# Shaping a nanobody against an Actinoplanes acetyltransferase

The target was an acetyltransferase of the GNAT family from Actinoplanes. Its binding site lay along a helix and the neighbouring strands, where small hydrophobic side chains sat among charged ones.

Target sequence: MDQGGVLHIAYRGSEAVGFTVVVGAELVYLAVDPHSWGSGVGSALLAHVDAEARVAGFSELELWVIAGNERAIAVYERAGWTRTSNVKNGERRLVRQLTDD

The binder was a nanobody of 118 residues, starting as: EVQLVESGGGLVQPGGSLRLSCTASGMIFRNNSMGWYRQAPGNQRELAATISADGITTYADSVKGRFTISRDKNTVYLQMNSLKPEDTAVYYCHLAILFASGRYRHYWGQGTQVTVSS

The two are predicted to dock like this:
């Protein structure tokens, strides 16, 4: 079966608190329930996204974020993403390297 | 250095249960996730379940409701109930540590075979 995206849902107990959708080497969606902000949900989701991309043989992940959303960009930068000069349709491409050292 | 010691695999009948465990030793930073990936013959290694140090869990759709991940400090457990032949795979313990740089470092166990066959 050919799948266009991979969905992973994060839970605290039985409560869904966030999810990711990844297509190839692109993190297409990353969502965290607002009442769970600051509780490590984003980091937990990124841990397995990073691992799965490495297992699949990718050397780099990418995502696109609204170019003027400096708060979101800063959050991604603290999580190890690097902003690029590539802006399309009002969105900026950020990349995350998957090779160690 | 970080080391992962895993156990609990084996042969079981369809509908049976197994419990995997894995203990991480060495320096472990507070921001980490532990879990299990599995690889069936001819397939890519795929997520089965993860749990963060803060108790945040993720499950593959194919195992949700049947597998339960839990942890006690640096030991992670995977309770596998209602096992199906499709669950036959090598199960790898996985640890992801988030460093201050924002990068993850990933560690893998040697793998333990789970075989579900009548």
């Amino acid at each position: 079966m050919d799948q266009g995206g991979v969905l992973h849902i994060a839970y605290r107990g039985s409560e869904a608190v966030g999810f990711t959708v990844v297509v190839g080497a692109e993190l297409v969606y990353l969502a965290v329930d607002p009442h769970s902000w600051g509780s490590g949900v984003g980091s937990a989701l990124l841990a397995h996204v990073d691992a799965e991309a490495r297992v699949a043989g990718f050397s780099e992940l990418e995502l696109w974020v609204i170019a003027g959303n400096e708060r979101a960009i800063a959050v991604y930068e603290r999580a190890g993403w690097t902003r690029t000069s590539n802006v399309k349709n009002g969105e900026r491409r950020l990349v995350r390297q998957l090779t160690d050292d | 250095e970080v080391q992962l010691v895993e156990s609990g695999g084996g042969l079981v009948q369809p509908g049976g249960s197994l419990r995997l465990s894995c203990t991480a030793s060495g320096m472990i930073f507070r921001n980490n996730s532990m879990g299990w990936y599995r690889q069936a013959p001819g397939n890519q290694r795929e997520l089965a379940a993860t749990i963060s140090a803060d108790g945040i869990t993720t499950y593959a759709d194919s195992v949700k409701g049947r597998f339960t991940i839990s942890r006690d400090k640096n030991t992670v457990y995977l309770q596998m109930n209602s096992l199906k032949p499709e669950d036959t795979a090598v199960y790898y313990c996985h640890l992801a540590i988030l460093f201050a740089s924002g990068r993850y470092r990933h560690y893998w166990g040697q793998g333990t075979q789970v075989t579900v066959s009548s």

Every structure and every effect on binding described here came from computational prediction, not measurement. Residues are numbered sequentially along each chain, without an antibody numbering scheme. Each mutant of the binder was compared with its parent, the best design at that point.

Initially, the binder's CDR2 loop lay against a target strand, with Thr57 hydrogen bonded backbone to backbone with target Tyr11. CDR3 covered target Asp50 and Arg96, while framework residues Tyr37, Leu47 and Trp108 rested on the helix.

## CDR3 along the helix

Changing Tyr104 to Arg in CDR3 made the predicted hold on the target far looser. The tyrosine had packed against target Leu46, Ala47, Asp50 and Arg96 and hydrogen bonded to the backbone of Ser43. With arginine, the binder could not be placed reliably. Losing the ring and bringing a positive charge near target Arg96 may both have hurt.

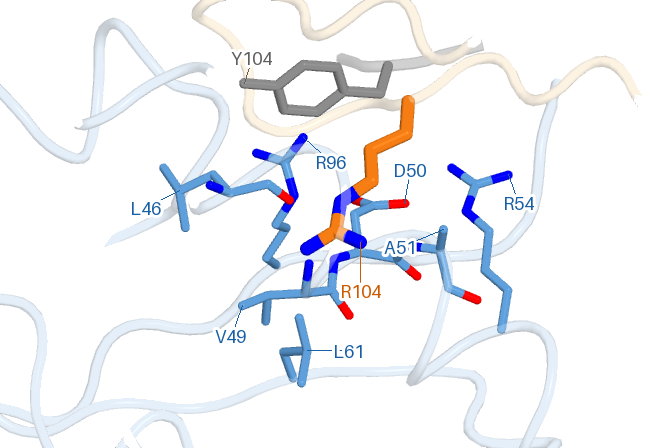
Tyr104 to Arg, overlaid on the parent's pose, with the old side chain gray, the new one orange and target residues including Leu46, Asp50 and Arg96 blue. Throughout, dashed lines are the polar contacts of just the one model drawn; the text follows the consensus of the predictions, so the two can differ.

The binder bearing His106 to Asn in CDR3 was predicted to fall far short of the parent. Histidine had hydrogen bonded to target Asp50 and lain against Asp50, Ala51 and Arg54. The mutant had no dependable pose, suggesting that the starting interface relied on those contacts.

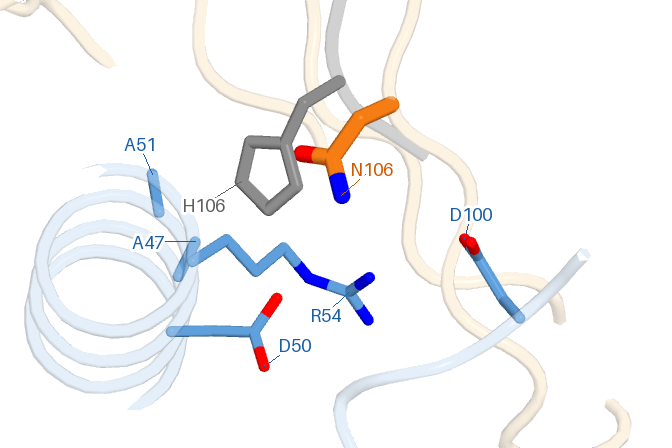
His106 to Asn beside target Asp50, Ala51 and Arg54.

As a variant of the parent, Ala96 to Met in CDR3 was a weaker predicted binder. Alanine had only grazed target Ala47. The mutant's placement was uncertain, so its contacts offered no explanation.

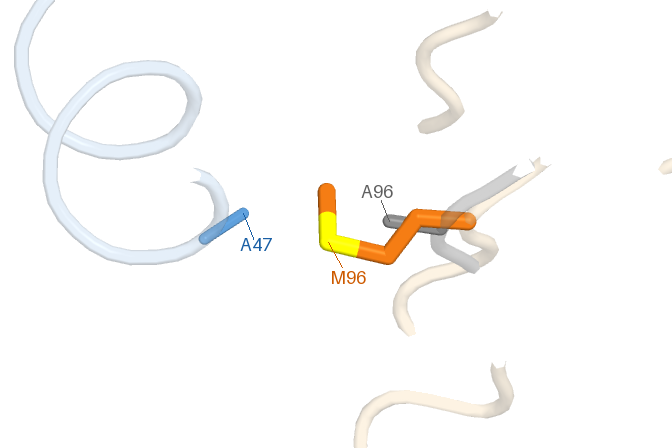
Ala96 to Met beside target Ala47.

Combining Ala96 to Met with Tyr104 to Arg severely compromised predicted affinity. Each had been unfavorable alone, and together they gave no convincing pose. Methionine evidently did not make up for the tyrosine's lost packing.

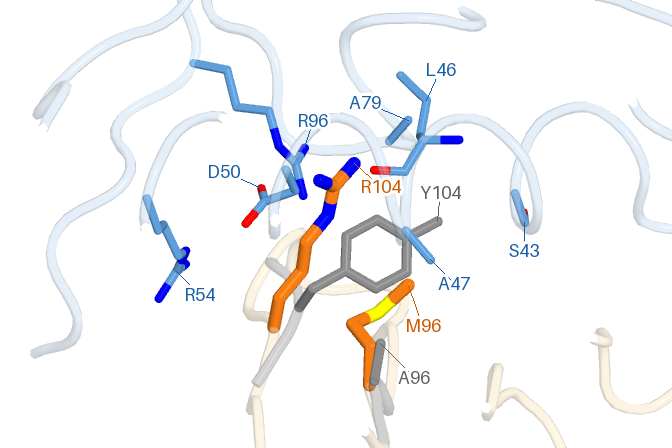
Ala96 to Met and Tyr104 to Arg, overlaid on the parent's pose, near target Ala47, Asp50 and Arg96.

## CDR2 and CDR3 between helix and strands

Next came Gly55 to Val with Ile56 to Lys in CDR2, which hurt modelled binding badly. Glycine had brushed target Tyr11 and Arg12, while isoleucine had nestled among Ala10, Arg12, Val41 and Ala44. No reliable complex emerged. A charge probably suited that largely hydrophobic patch poorly, though valine may also have strained the loop.

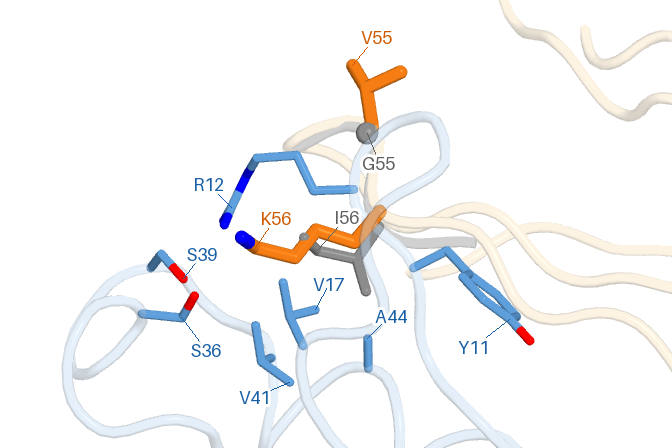
Gly55 to Val and Ile56 to Lys, overlaid on the parent's pose, near target Tyr11, Arg12, Val41 and Ala44.

Changing Arg103 to Trp and His106 to Tyr in CDR3 greatly loosened the predicted hold. Arginine had hydrogen bonded to the backbone of target Thr99 but sat near the like charge of Arg54, and histidine had bonded to target Asp50. The mutant's pose was unresolved. The larger rings may have been hard to accommodate, but neither could be blamed alone.

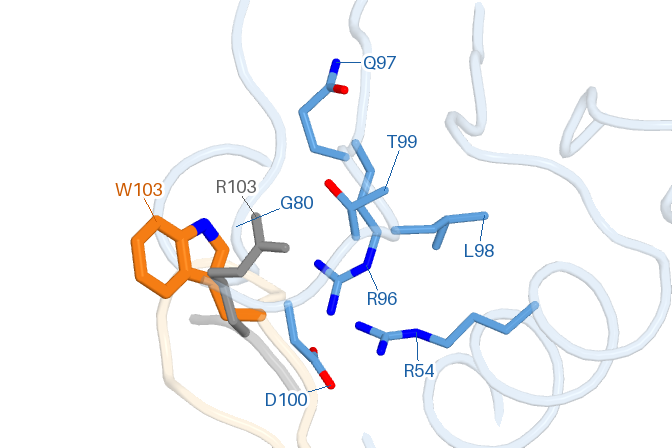
Arg103 to Trp, overlaid on the parent's pose, near target Arg54, Arg96 and Thr99.

The binder bearing Tyr59 to Pro in CDR2 did far worse than the parent in the prediction. Tyrosine had scarcely met target Ile9, yet the mutant lacked a trustworthy pose. Proline has no backbone amide hydrogen and fits strands poorly, so it may have distorted the segment carrying binder Thr57.

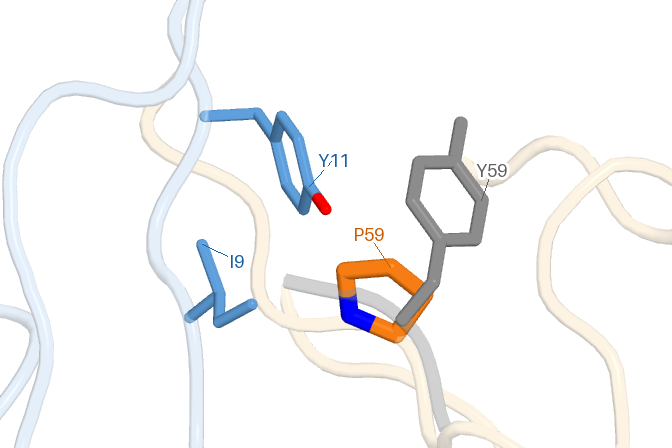
Tyr59 to Pro beside target Ile9 and Tyr11.

The Ile56 to Tyr variant was a much weaker predicted binder. Isoleucine's packing against target Ala10, Arg12, Val41 and Ala44 gave way to an uncertain placement. A long aromatic side chain was probably too bulky for this patch.

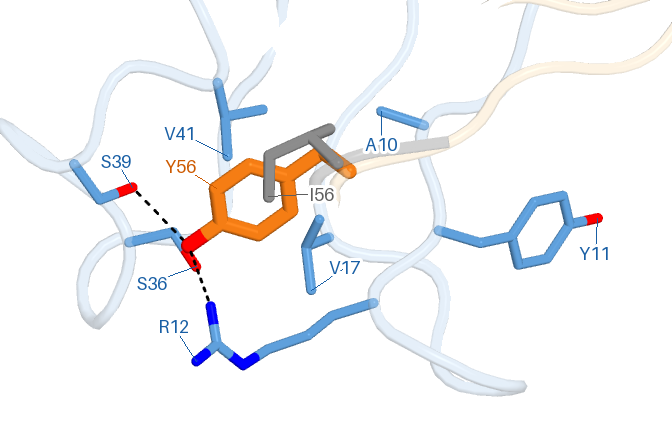
Ile56 to Tyr among target Ala10, Arg12 and Val41.

The Ser52 to Tyr mutation in CDR2 sharply reduced computed affinity. Serine had just reached target Ala44, and the mutant could not be positioned with confidence. There may have been little room for a ring so close to the helix. The starting design remained the parent.

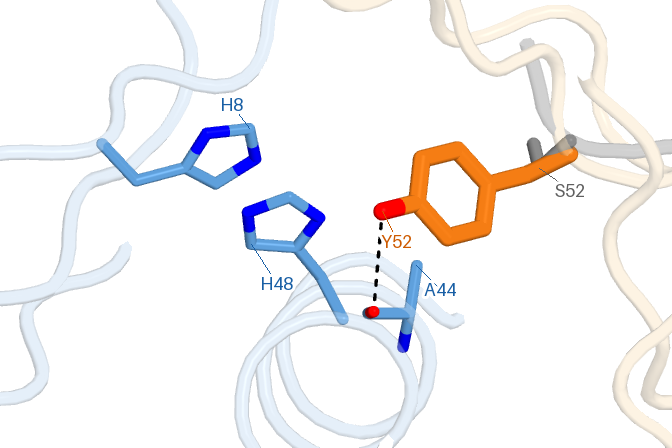
Ser52 to Tyr near target His8, Ala44 and His48.

## The tip and base of CDR3

Consider Ser101 to Glu, which helped predicted binding. Serine had lightly touched target Gly80, and glutamate skimmed both Gly80 and Arg78. Meanwhile, binder Arg103 lost its unfavorable proximity to target Arg54, along with its bond to Thr99. Attraction to target Arg78 and reduced repulsion were plausible causes, although no salt bridge appeared. This mutant became the parent.

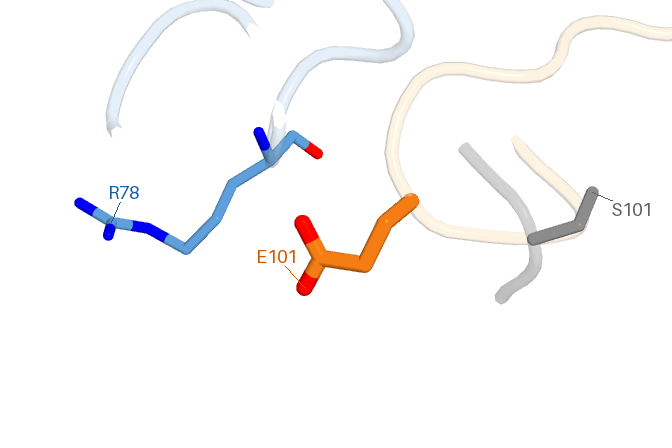
Ser101 to Glu near target Arg78, with the old binder overlaid on the new pose.

Changing Ala96 to Met on this new parent loosened the predicted hold. Methionine packed against target Ala47 and Ala51, and the binder gained packing on Ala10, Tyr11 and Val55. However, binder Thr58 lost target His8 and His48, and binder Tyr104 lost its bond to target Ser43. The added bulk seemed to shift the interface at a net cost.

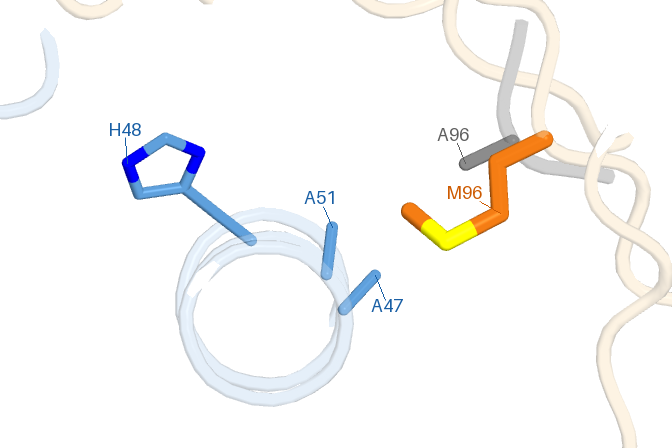
Ala96 to Met beside target Ala47, His48 and Ala51.

## The patches around target His48 and Asp50

The binder bearing Thr58 to Ile in CDR2 far outperformed the parent in predicted binding. Isoleucine kept threonine's contacts with target His8 and His48 and added Ala10. Elsewhere, binder Tyr37 gained a hydrogen bond to target Glu52 and packing on Val55, and binder His106 bonded to target Arg54, although binder Tyr104 lost its bond to target Ser43. A larger, nonpolar side chain probably filled the space between strand and helix better. Ile58 was carried forward.

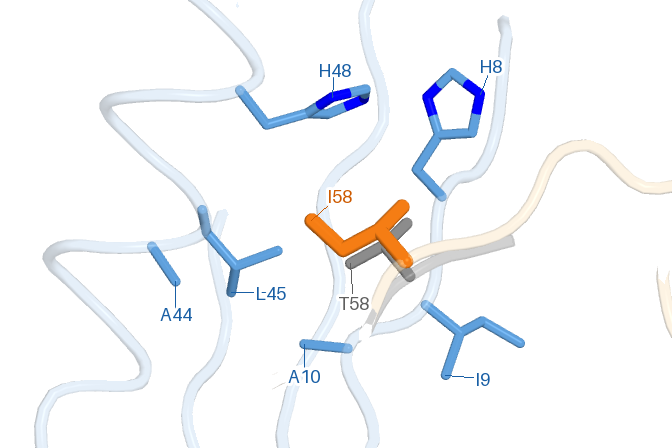
Thr58 to Ile among target His8, Ala10 and His48.

The variant combining Gly55 to Asn with Tyr104 to Pro was a weaker predicted binder. Asparagine made only glancing contact with target Tyr11, Arg12 and Gly13. Proline kept packing on target Asp50 and Arg96 but gave up Leu46 and Ala47, including a hydrogen bond to the Ala47 backbone. Binder His106 also lost its bond to target Arg54. Reduced coverage of the helix was a plausible cause, though the mutations were not separated.

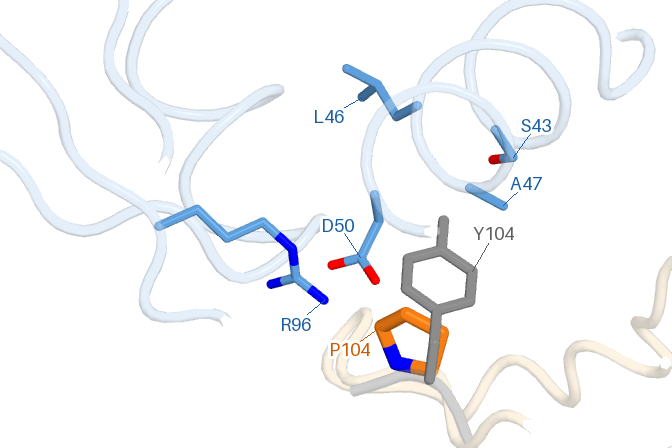
Tyr104 to Pro near target Leu46, Ala47, Asp50 and Arg96.

The Tyr104 to Glu mutation compromised predicted affinity. Glutamate formed a salt bridge with target Arg96, but sat against the negative Asp50 and lost the tyrosine's contacts with Leu46 and Ala47. New packing of binder Leu98 on target Ala47 did not compensate. With opposite charges side by side, this patch seemed to prefer a neutral ring to either charge.

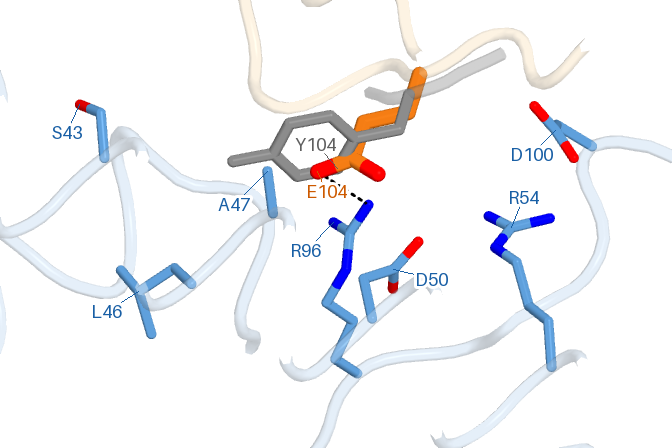
Tyr104 to Glu near target Ala47, Asp50 and Arg96.

Take Ile58 to Val, which greatly hurt modelled binding. Valine still met target His8 and Ala10 but no longer reached His48, and the contacts that binder Tyr37 and His106 had gained with isoleucine disappeared. Since valine is about the size of threonine, isoleucine's advantage probably depended on reach as well as hydrophobicity.

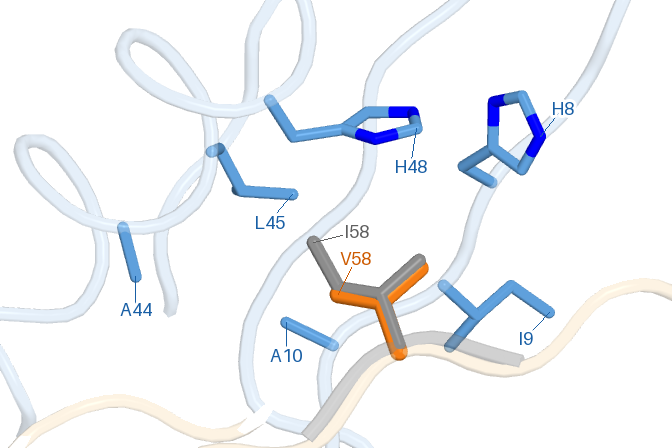
Ile58 to Val among target His8, Ala10 and His48.

## CDR1 and CDR2 at the start of the helix

Changing Asn31 to Ser in CDR1 left the predicted hold neither tighter nor looser. Asparagine had hydrogen bonded to target Ser43, whereas serine made no consistent contact. Such a bond may be worth little when water can replace it. The parent kept Asn31.

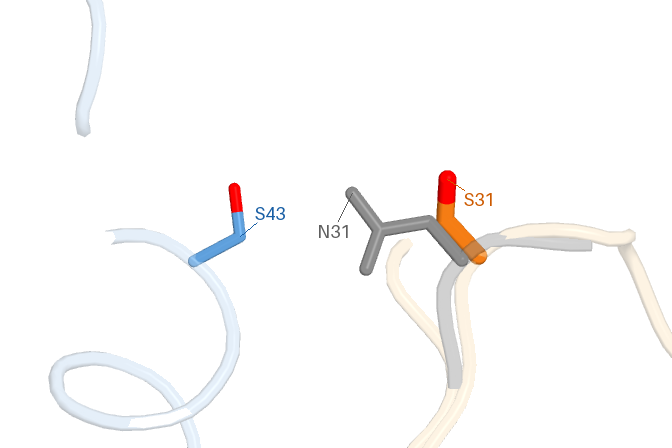
Asn31 to Ser near target Ser43.

The binder bearing Ile56 to Thr was predicted to underperform the parent by a wide margin. Threonine retained target Val41 and Ala44 and hydrogen bonded to Arg12, and binder Ile58 picked up target Leu45. However, position 56 stopped packing on target Ala10 and Arg12. A polar bond was apparently a poor exchange for that snug fit.

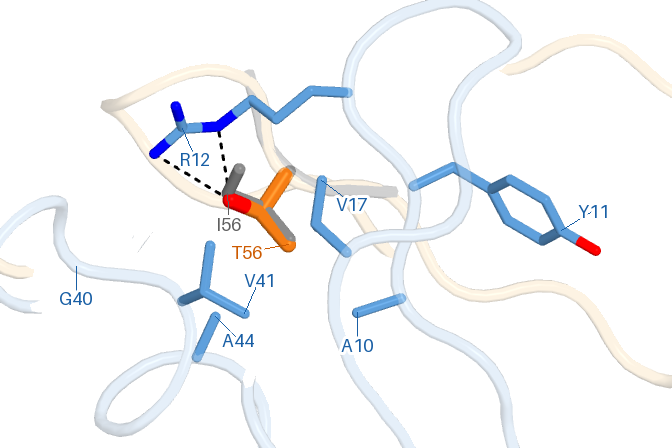
Ile56 to Thr among target Ala10, Arg12, Val41 and Ala44.

## The rim and the middle of the helix

The variant pairing Asp54 to Glu in CDR2 with Ala96 to Met was a stronger predicted binder. Aspartate had grazed target Ser39 and Gly40, and glutamate grazed only Ser39. Methionine packed against target Ala47 and Asp50, where alanine had made no lasting contact in this parent. Since methionine had been unfavorable earlier, its fit may have depended on binder Ile58 or Glu54. Neither mutation could be credited alone, and both were carried forward.

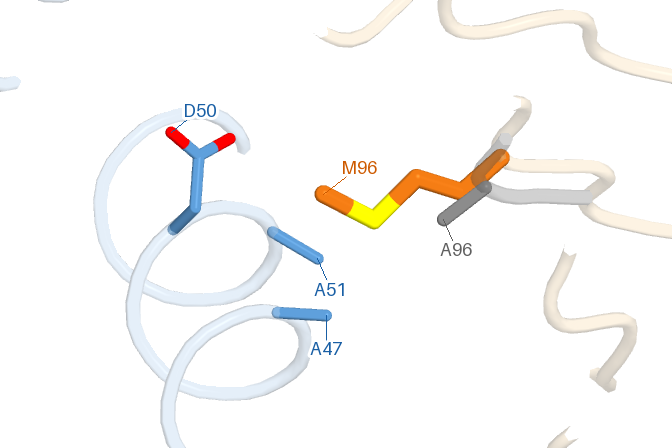
Ala96 to Met beside target Ala47, Asp50 and Ala51.

The His106 to Asn mutation left this parent's predicted affinity about the same. Asparagine lost the hydrogen bond to target Asp50 and the packing on Ala51, and only brushed Arg54. Binder Met96 extended onto target Ala51, perhaps cushioning a loss that the starting design had not tolerated. His106 was retained.

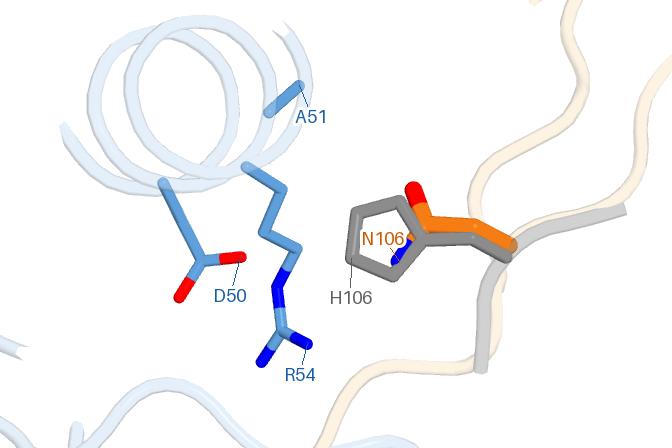
His106 to Asn near target Asp50, Ala51 and Arg54.

## The whole interface

The best design carried Asp54 to Glu, Thr58 to Ile, Ala96 to Met and Ser101 to Glu. It was predicted to bind far better than the starting nanobody, with a confidently modelled interface.

Final sequence: EVQLVESGGGLVQPGGSLRLSCTASGMIFRNNSMGWYRQAPGNQRELAATISAEGITIYADSVKGRFTISRDKNTVYLQMNSLKPEDTAVYYCHLMILFAEGRYRHYWGQGTQVTVSS

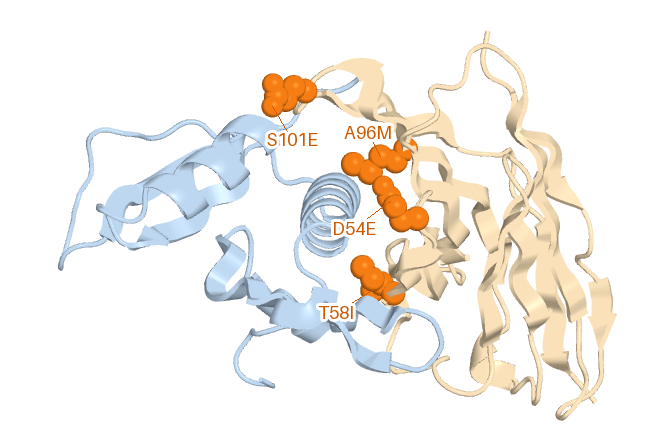
The final complex, with the target pale blue, the binder pale orange and the side chains that differ from the start as orange spheres.

The predictions favored branched hydrophobic side chains in CDR2: Ile56 against target Ala10, Arg12, Val41 and Ala44, and Ile58 spanning target His8, Ala10 and His48. Between them, binder Thr57 paired with the backbone of target Tyr11. In the framework, Tyr37 bonded to target Glu52 and joined Arg45 and Trp108 around target Val55.

In CDR3, they favored a neutral aromatic Tyr104 across target Ala47, Asp50 and Arg96, and an acidic Glu101 near target Arg78. Binder Arg105 formed a salt bridge with target Asp101, though its worth was untested. Other preferences depended on context: binder Met96 was favored only alongside Ile58 and Glu54, and His106 mattered far more in the starting design than in the final one.

The changes to avoid, according to the predictions, were polar or oversized residues at binder position 56, shorter ones at 58, a charge at 104, a bulky ring at 52 and proline at 59. At positions 56 and 104, keeping close packing served modelled binding better than trading it for a new hydrogen bond or salt bridge.